# Fitting a nanobody to a Rieske domain-containing protein

The site on this Rieske domain-containing protein from Weeksellaceae mixes aliphatic and aromatic side chains with polar loops and charges of both signs. A binder has to cover the nonpolar surface while compensating the polar groups it takes away from water.

Target sequence: MKKTFSFISIFILLTFSFLNINSCSNRDDTVSCFPNSTINVNLNLNLAAYNDLNFVGQPIYIDEQQSGTRGLIVVRTLDNPATFKVYDRNAPHLCPDNNTTLEVKDNLYIICPKDNSKWFLNNGSPAQGATTGLPPKMYFWNYDAGTKNLSLYN

Starting nanobody: EVQLVESGGGLVQPGGSLRLSCAASGFKTPIPAMAWYRQAPGKGRELVAGIDKEGDTVYADSVKGRFTISRDNAKNTLYLQMNSLRPEDTAVYYCAAGDERGRDLGYWDHWGQGTLVTVSS

Computed backbone of the complex, before any changes:
């Protein structure tokens, strides 16, 4: 039941313009040493490297030019309308070192290896046992379903 | 052979309750994580709830306080207790499981065929 509505694709494209404006806000609730940088990544989901983003709940790591100092976690959270979460892999609450790069665990969580801080992958909220109330830093996205181009930006 | 078999779907009135089950077989136990997804008619598949082998849970905002996910690790069975059901909960509900294969990222390797829940007066 994945492909069902060419007519709905037209309506979804129109609503995506409004929804994309209102997707994630960029939060500044990070530790003072957080390595802020320009995020400007374009992904074509027709390519094999990004194919998992065509399916809900299949996160990928992005390590491209202008994807921050430690890359991104990107996951599709809803098929219709297509909805994504984009997280910086730098921990929001710790200065970067060898063990602070955030990882996906069990397809449900984001975890910091240094202190085992834990957040829900689907929405960035702190999970049970979290060591901090700060969510992973999130970025904006824009998706064109016709071209399958996903832009990630701050 | 790995199988996930859902049961417990049906027709229920608004405000009613249903309990879904998902029997898992052919996995090395315990399964690292299991989840319920749903797909409403004409809509995309979305996460409803997830649970890891330690019993830590996650819920979609739309179902918090109404749905309870649980698992019996000895039986490899996943449950979803659905209370205060609403018409917008009408969907095919799918069980998903990751396996123990070490990958850099999480993934749902296995899915059931789904069980239909209809909430209608």
């Amino acid at each position: 039941m994945k492909k069902t509505f060419s007519f709905i694709s037209i309506f979804i494209l129109l609503t995506f313009s409004f929804l994309n404006i209102n997707s994630c806000s960029n939060r500044d609730d990070t530790v003072s040493c957080f390595p802020n940088s320009t995020i400007n990544v374009n992904l074509n989901l027709n390519l094999a490297a990004y194919n998992d983003l065509n399916f809900v709940g299949q996160p990928i790591y992005i390590d491209e030019q202008q994807s921050g100092t430690r890359g991104l976690i990107v996951v599709r959270t809803l098929d219709n309308p297509a909805t994504f979460k984009v997280y910086d892999r730098n921990a929001p609450h710790l200065c970067p070192d060898n063990n602070t790069t955030l990882e996906v665990k069990d397809n449900l969580y984001i975890i910091c290896p240094k202190d085992n801080s834990k957040w829900f992958l689907n929405n960035g909220s702190p999970a049970q046992g979290a060591t901090t109330g700060l969510p992973p830093k999130m970025y904006f996205w824009n998706y064109d379903a016709g071209t399958k181009n996903l832009s990630l930006y701050n | 052979e790995v199988q996930l078999v859902e049961s417990g779907g049906g027709l229920v009135q608004p405000g009613g309750s249903l309990r879904l089950s998902c029997a898992a077989s052919g996995f090395k136990t315990p399964i690292p994580a299991m989840a319920w997804y749903r797909q409403a008619p004409g809509k995309g598949r979305e996460l409803v709830a997830g649970i890891d082998k330690e019993g830590d849970t996650v819920y979609a905002d739309s179902v918090k306080g109404r749905f309870t996910i649980s698992r019996d690790n000895a039986k490899n069975t996943l449950y979803l207790q659905m209370n205060s059901l609403r018409p917008e909960d009408t969907a095919v509900y799918y069980c998903a499981a990751g396996d123990e294969r070490g990958r850099d990222l999480g993934y749902w390797d296995h899915w059931g065929q789904g069980t239909l829940v209809t909430v209608s007066s």

All structures here are computed, so every effect on binding is a prediction rather than a measurement. Residues are numbered sequentially along each chain, not by an antibody scheme. Each round makes one replacement in the parent, the best design so far, and is judged against it.

## CDR1 and CDR3 around target Leu108

Round 1 makes the replacement Ala33Ser in CDR1, where alanine rests against target Asp106 and Leu108. The variant is predicted to bind more tightly and becomes the parent. Serine keeps both contacts and hydrogen-bonds to the Asp106 backbone, while binder Val58 gains contact with target Tyr109. The hydroxyl probably satisfies a polar group at little cost in space.

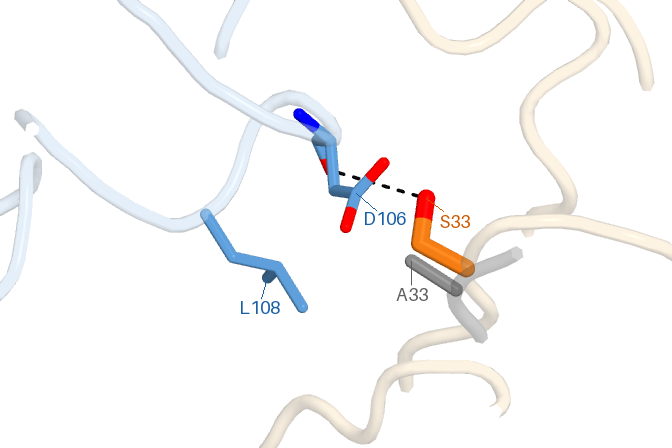
Ala33Ser beside target Asp106 and Leu108, with the old side chain gray, the new one orange and target residues blue. Dashes in these pictures mark polar contacts in a single prediction; the description keeps to bonds found in a majority of the models.

Round 2 tries Trp108Phe in CDR3. The tryptophan lies against target Gly57, Asn107 and Leu108, and its backbone hydrogen-bonds to target Gln58. Predicted affinity is lower. Phenylalanine retains only Leu108, and binder Val58 loses target Tyr109, suggesting that the smaller ring cannot span this surface.

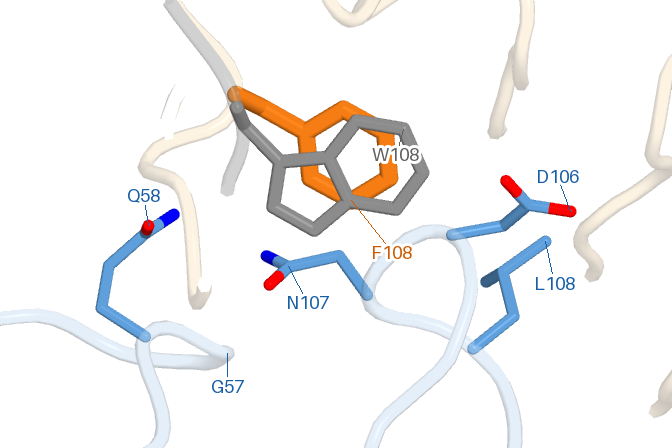
Trp108Phe with target Gly57, Gln58, Asn107 and Leu108.

## The nonpolar patches under CDR2 and CDR3

In round 3, Val58Leu lengthens a CDR2 side chain that touches target Tyr109 and Phe120. By the model, this design is less likely to bind. It has no reliable placement on the target, so the idea that leucine fits poorly against the two rings remains a guess.

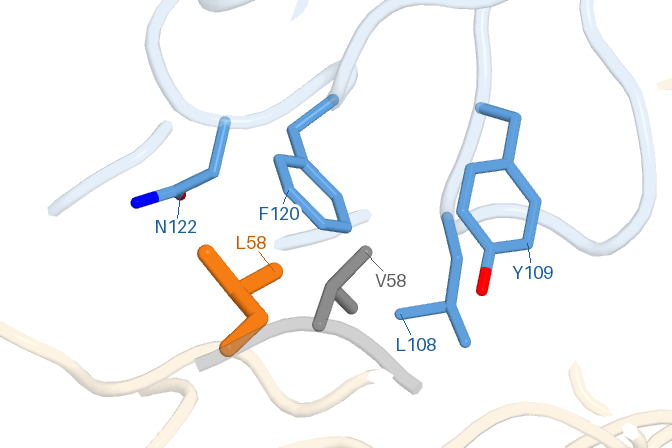
Val58Leu near target Leu108, Tyr109, Phe120 and Asn122.

CDR3's Gly106 only grazes target Pro59 and Asn107, and round 4 tests Gly106Ile. Predicted affinity is about the same, so glycine stays. Isoleucine meets target Asp106 and makes a backbone hydrogen bond to Asn107. Other contacts appear too, but binder Leu105 loses target Ile60, and the gains and costs may cancel.

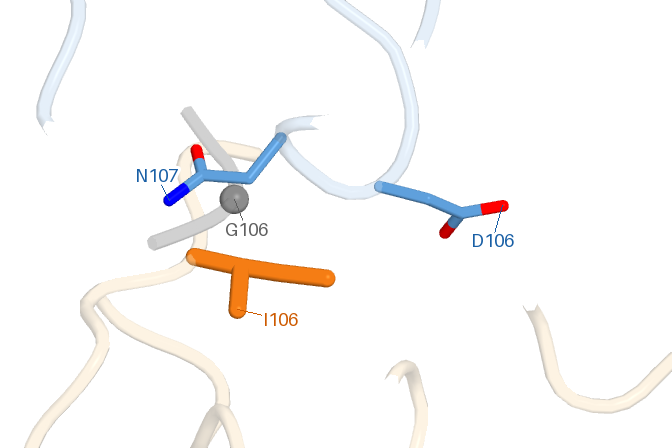
Gly106Ile beside target Asp106 and Asn107.

Round 5 brings Leu105Ile to CDR3, where leucine covers target Ile60, Tyr61 and Val104. The replacement is predicted to stabilize the complex and is carried forward. Isoleucine holds those contacts and adds target Pro59, while binder Trp108 settles against target Gln58. Branching closer to the backbone seems to suit the shape of this patch.

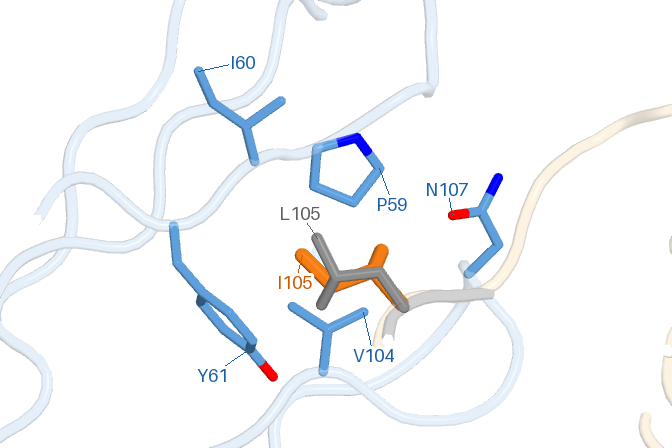
Leu105Ile against target Pro59, Ile60, Tyr61 and Val104.

## CDR2 and CDR1 near the target's charges

Round 6 reverses a CDR2 charge with Asp52Arg. The aspartate touches target Tyr109 and forms a salt bridge with target Lys118, but also sits near the negative target Asp106. Predicted affinity is far lower. Arginine pairs with Asp106, yet brings its positive charge close to target Lys105 and Lys118, and binder Asp56 loses its backbone hydrogen bond to Tyr109. The lysines probably matter more here than the neighboring acid.

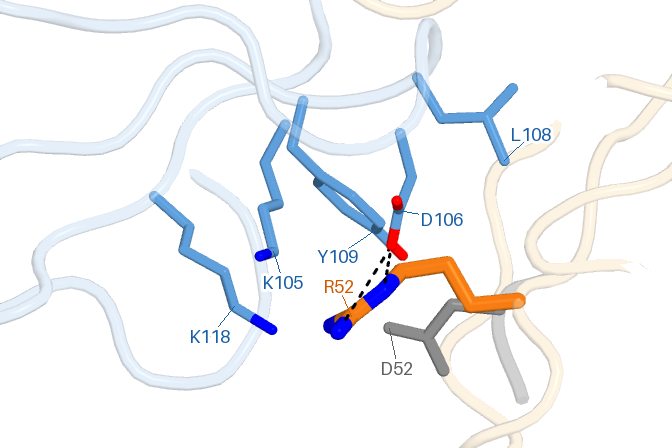
Asp52Arg among target Lys105, Asp106, Tyr109 and Lys118.

Ile51Phe, in round 7, enlarges a CDR2 residue that scarcely reaches target Leu108. The variant is predicted to bind much more weakly. Phenylalanine is just as peripheral, and binder Lys53 even gains a salt bridge with target Asp106, so the contacts do not explain the result. The ring may crowd the nanobody's own structure.

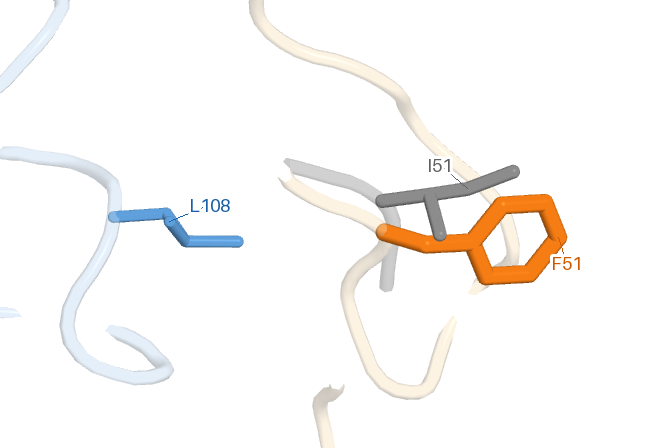
Ile51Phe near target Leu108.

Round 8 tests Ser33Asp, where serine touches target Asp106 and Leu108 and hydrogen-bonds to the Asp106 backbone. This is predicted to destabilize the complex greatly. The hydrogen bond and the Leu108 contact disappear, and two carboxylates now lie close together. Trading a hydrogen-bond donor for a repelling charge is the likely cause.

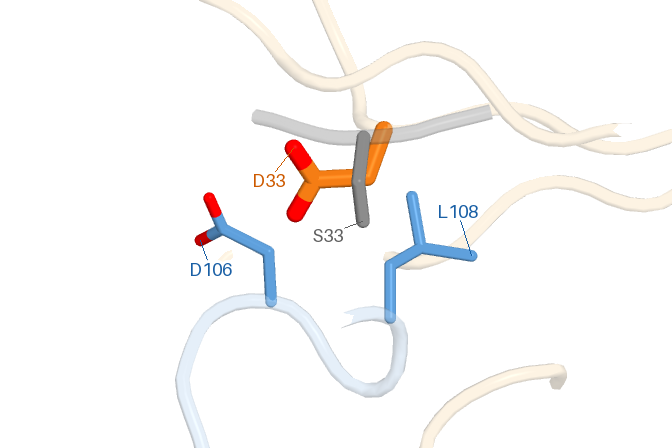
Ser33Asp beside target Asp106 and Leu108.

In round 9, Ile51Ala shortens the isoleucine that skims target Leu108. Predicted affinity is essentially unchanged, and the parent keeps isoleucine. Alanine also makes little contact. Taken with the phenylalanine variant, this suggests that the position tolerates losing bulk better than gaining it.

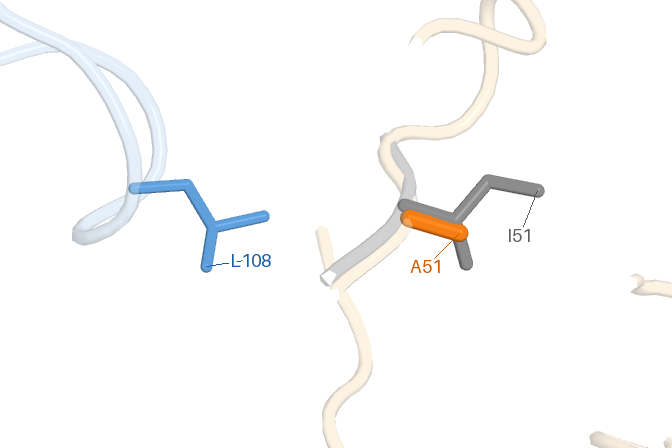
Ile51Ala near target Leu108.

## Along the CDR3 loop

Round 10 introduces Ile105Trp where isoleucine lies across target Pro59, Ile60, Tyr61 and Val104. The model makes this design far less likely to bind. Tryptophan keeps only Tyr61 and Val104, and binder Trp108 no longer nestles against target Gln58. A broad, rigid ring apparently follows this surface less well than either leucine or isoleucine.

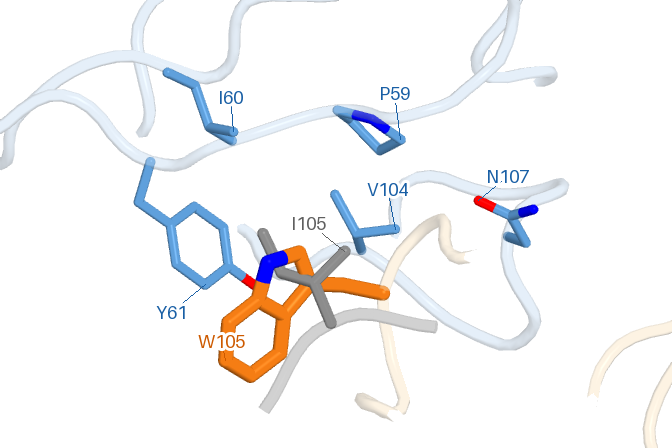
Ile105Trp with target Pro59, Ile60, Tyr61 and Val104.

Round 11 makes Gly98Leu at a position with no lasting target contact. Predicted affinity is much higher, and this variant becomes the parent. Leucine reaches target Asp106 and Asn107, and the backbone of binder Gly106 gains hydrogen bonds to target Gln58 and Asn107. Binder Ser33 and Trp108 give up some packing but keep their hydrogen bonds. Leucine plausibly fills a gap and steadies CDR3 against the target.

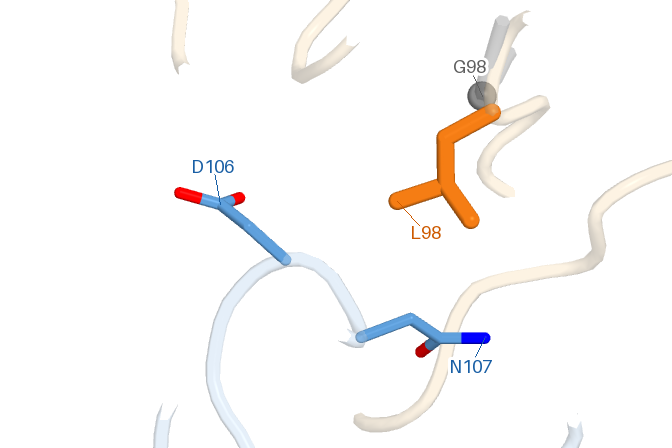
Gly98Leu beside target Asp106 and Asn107.

Asp104Leu, in round 12, changes another residue without a persistent partner on the target. The variant is predicted to bind about as tightly as the parent and is not kept. Leucine finds no steady contact either, so its added nonpolar surface probably goes unused.

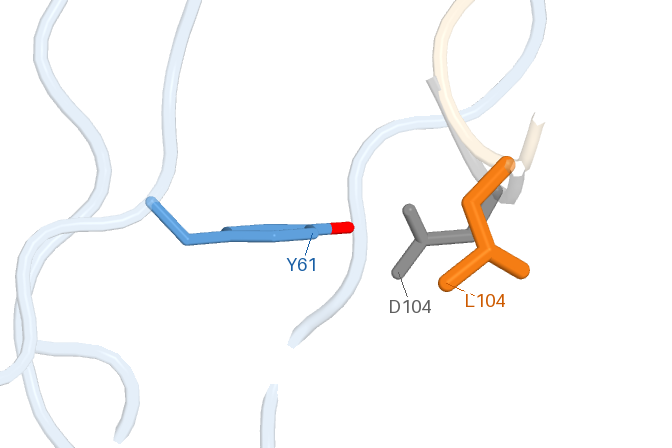
Asp104Leu with target Tyr61.

## Around target Asp106, Asn107 and Leu108

Round 13 places Gly50Pro in CDR2, where glycine lightly brushes target Leu108. The replacement is predicted to destabilize the complex severely. Proline presses against Leu108, but binder Ser33 loses that contact. Binder Asp52 gains a hydrogen bond to target Tyr109 while losing the salt bridge it makes with target Lys105 in the current parent. Proline's constrained backbone may distort this region.

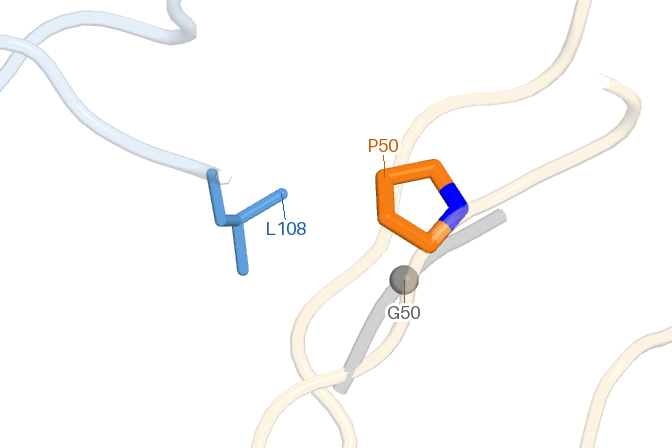
Gly50Pro beside target Leu108.

Round 14 tries Trp108Met. The tryptophan now spans target Gly57, Asn107 and Leu108, with hydrogen bonds to the Gly57 backbone and to target Gln58. Predicted affinity is far lower. The modeled arrangement is too uncertain to assign contacts, but methionine, like phenylalanine, lacks the indole's breadth and its hydrogen-bond donor, which may explain both results.

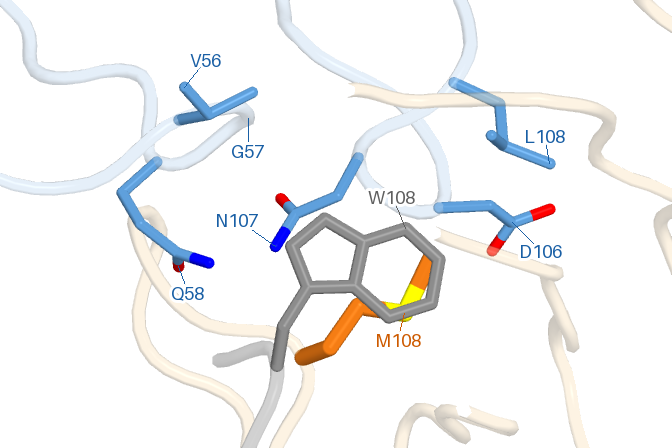
Trp108Met with target Gly57, Gln58, Asn107 and Leu108.

In round 15, Pro32Tyr alters a CDR1 residue in marginal contact with target Asp106. This variant is predicted to bind more weakly. Tyrosine remains marginal, while binder Asp52 loses its salt bridge to target Lys105 and binder Gly106 loses its hydrogen bond to target Gln58. Proline may help indirectly by holding the loops in position.

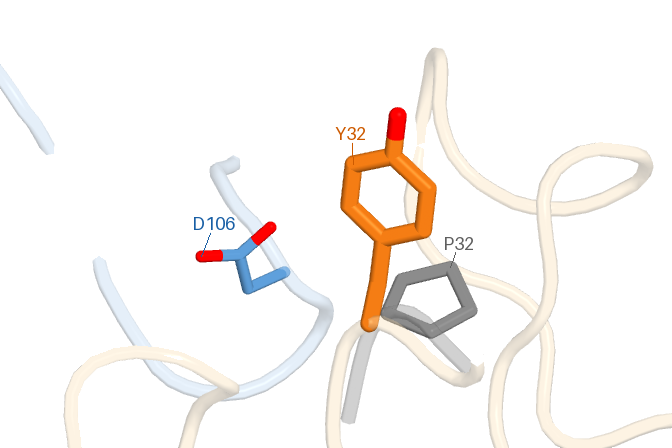
Pro32Tyr near target Asp106.

## The whole interface

The best design combines Ala33Ser, Gly98Leu and Leu105Ile, and is predicted to bind much more tightly than the starting nanobody.

Final sequence: EVQLVESGGGLVQPGGSLRLSCAASGFKTPIPSMAWYRQAPGKGRELVAGIDKEGDTVYADSVKGRFTISRDNAKNTLYLQMNSLRPEDTAVYYCAALDERGRDIGYWDHWGQGTLVTVSS

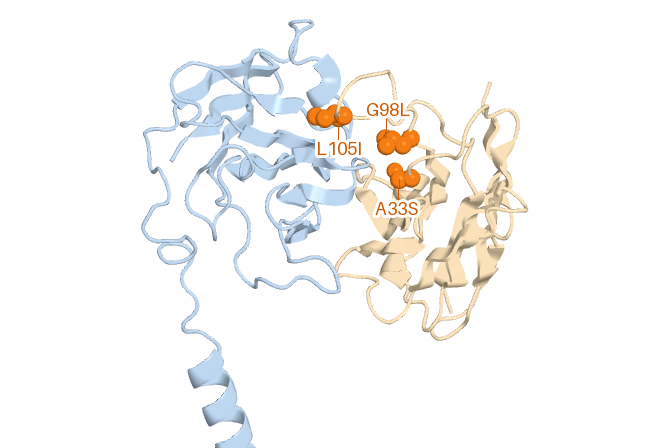
The final complex, with the target pale blue, the binder pale orange, and the Ala33Ser, Gly98Leu and Leu105Ile side chains as orange spheres.

The predictions favor a binder that surrounds target Asp106, Asn107 and Leu108 with a small hydrogen-bond donor at position 33, a leucine at 98 and a tryptophan at 108. They also favor compact, branched side chains on the nonpolar patches: Ile105 on target Pro59, Ile60, Tyr61 and Val104, and Val58 on target Leu108, Tyr109 and Phe120. Acidic residues at binder positions 52 and 56 pair with target Lys105 and Lys118, respectively.

On the binder, the predictions argue against a negative charge at 33, arginine at 52, bulky rings at 51 or 105, and smaller side chains at 108. They favor leaving Gly50 and Pro32 alone. Added nonpolar bulk appears to help only where it reaches the target and preserves the neighboring hydrogen bonds, salt bridges and most of the packing.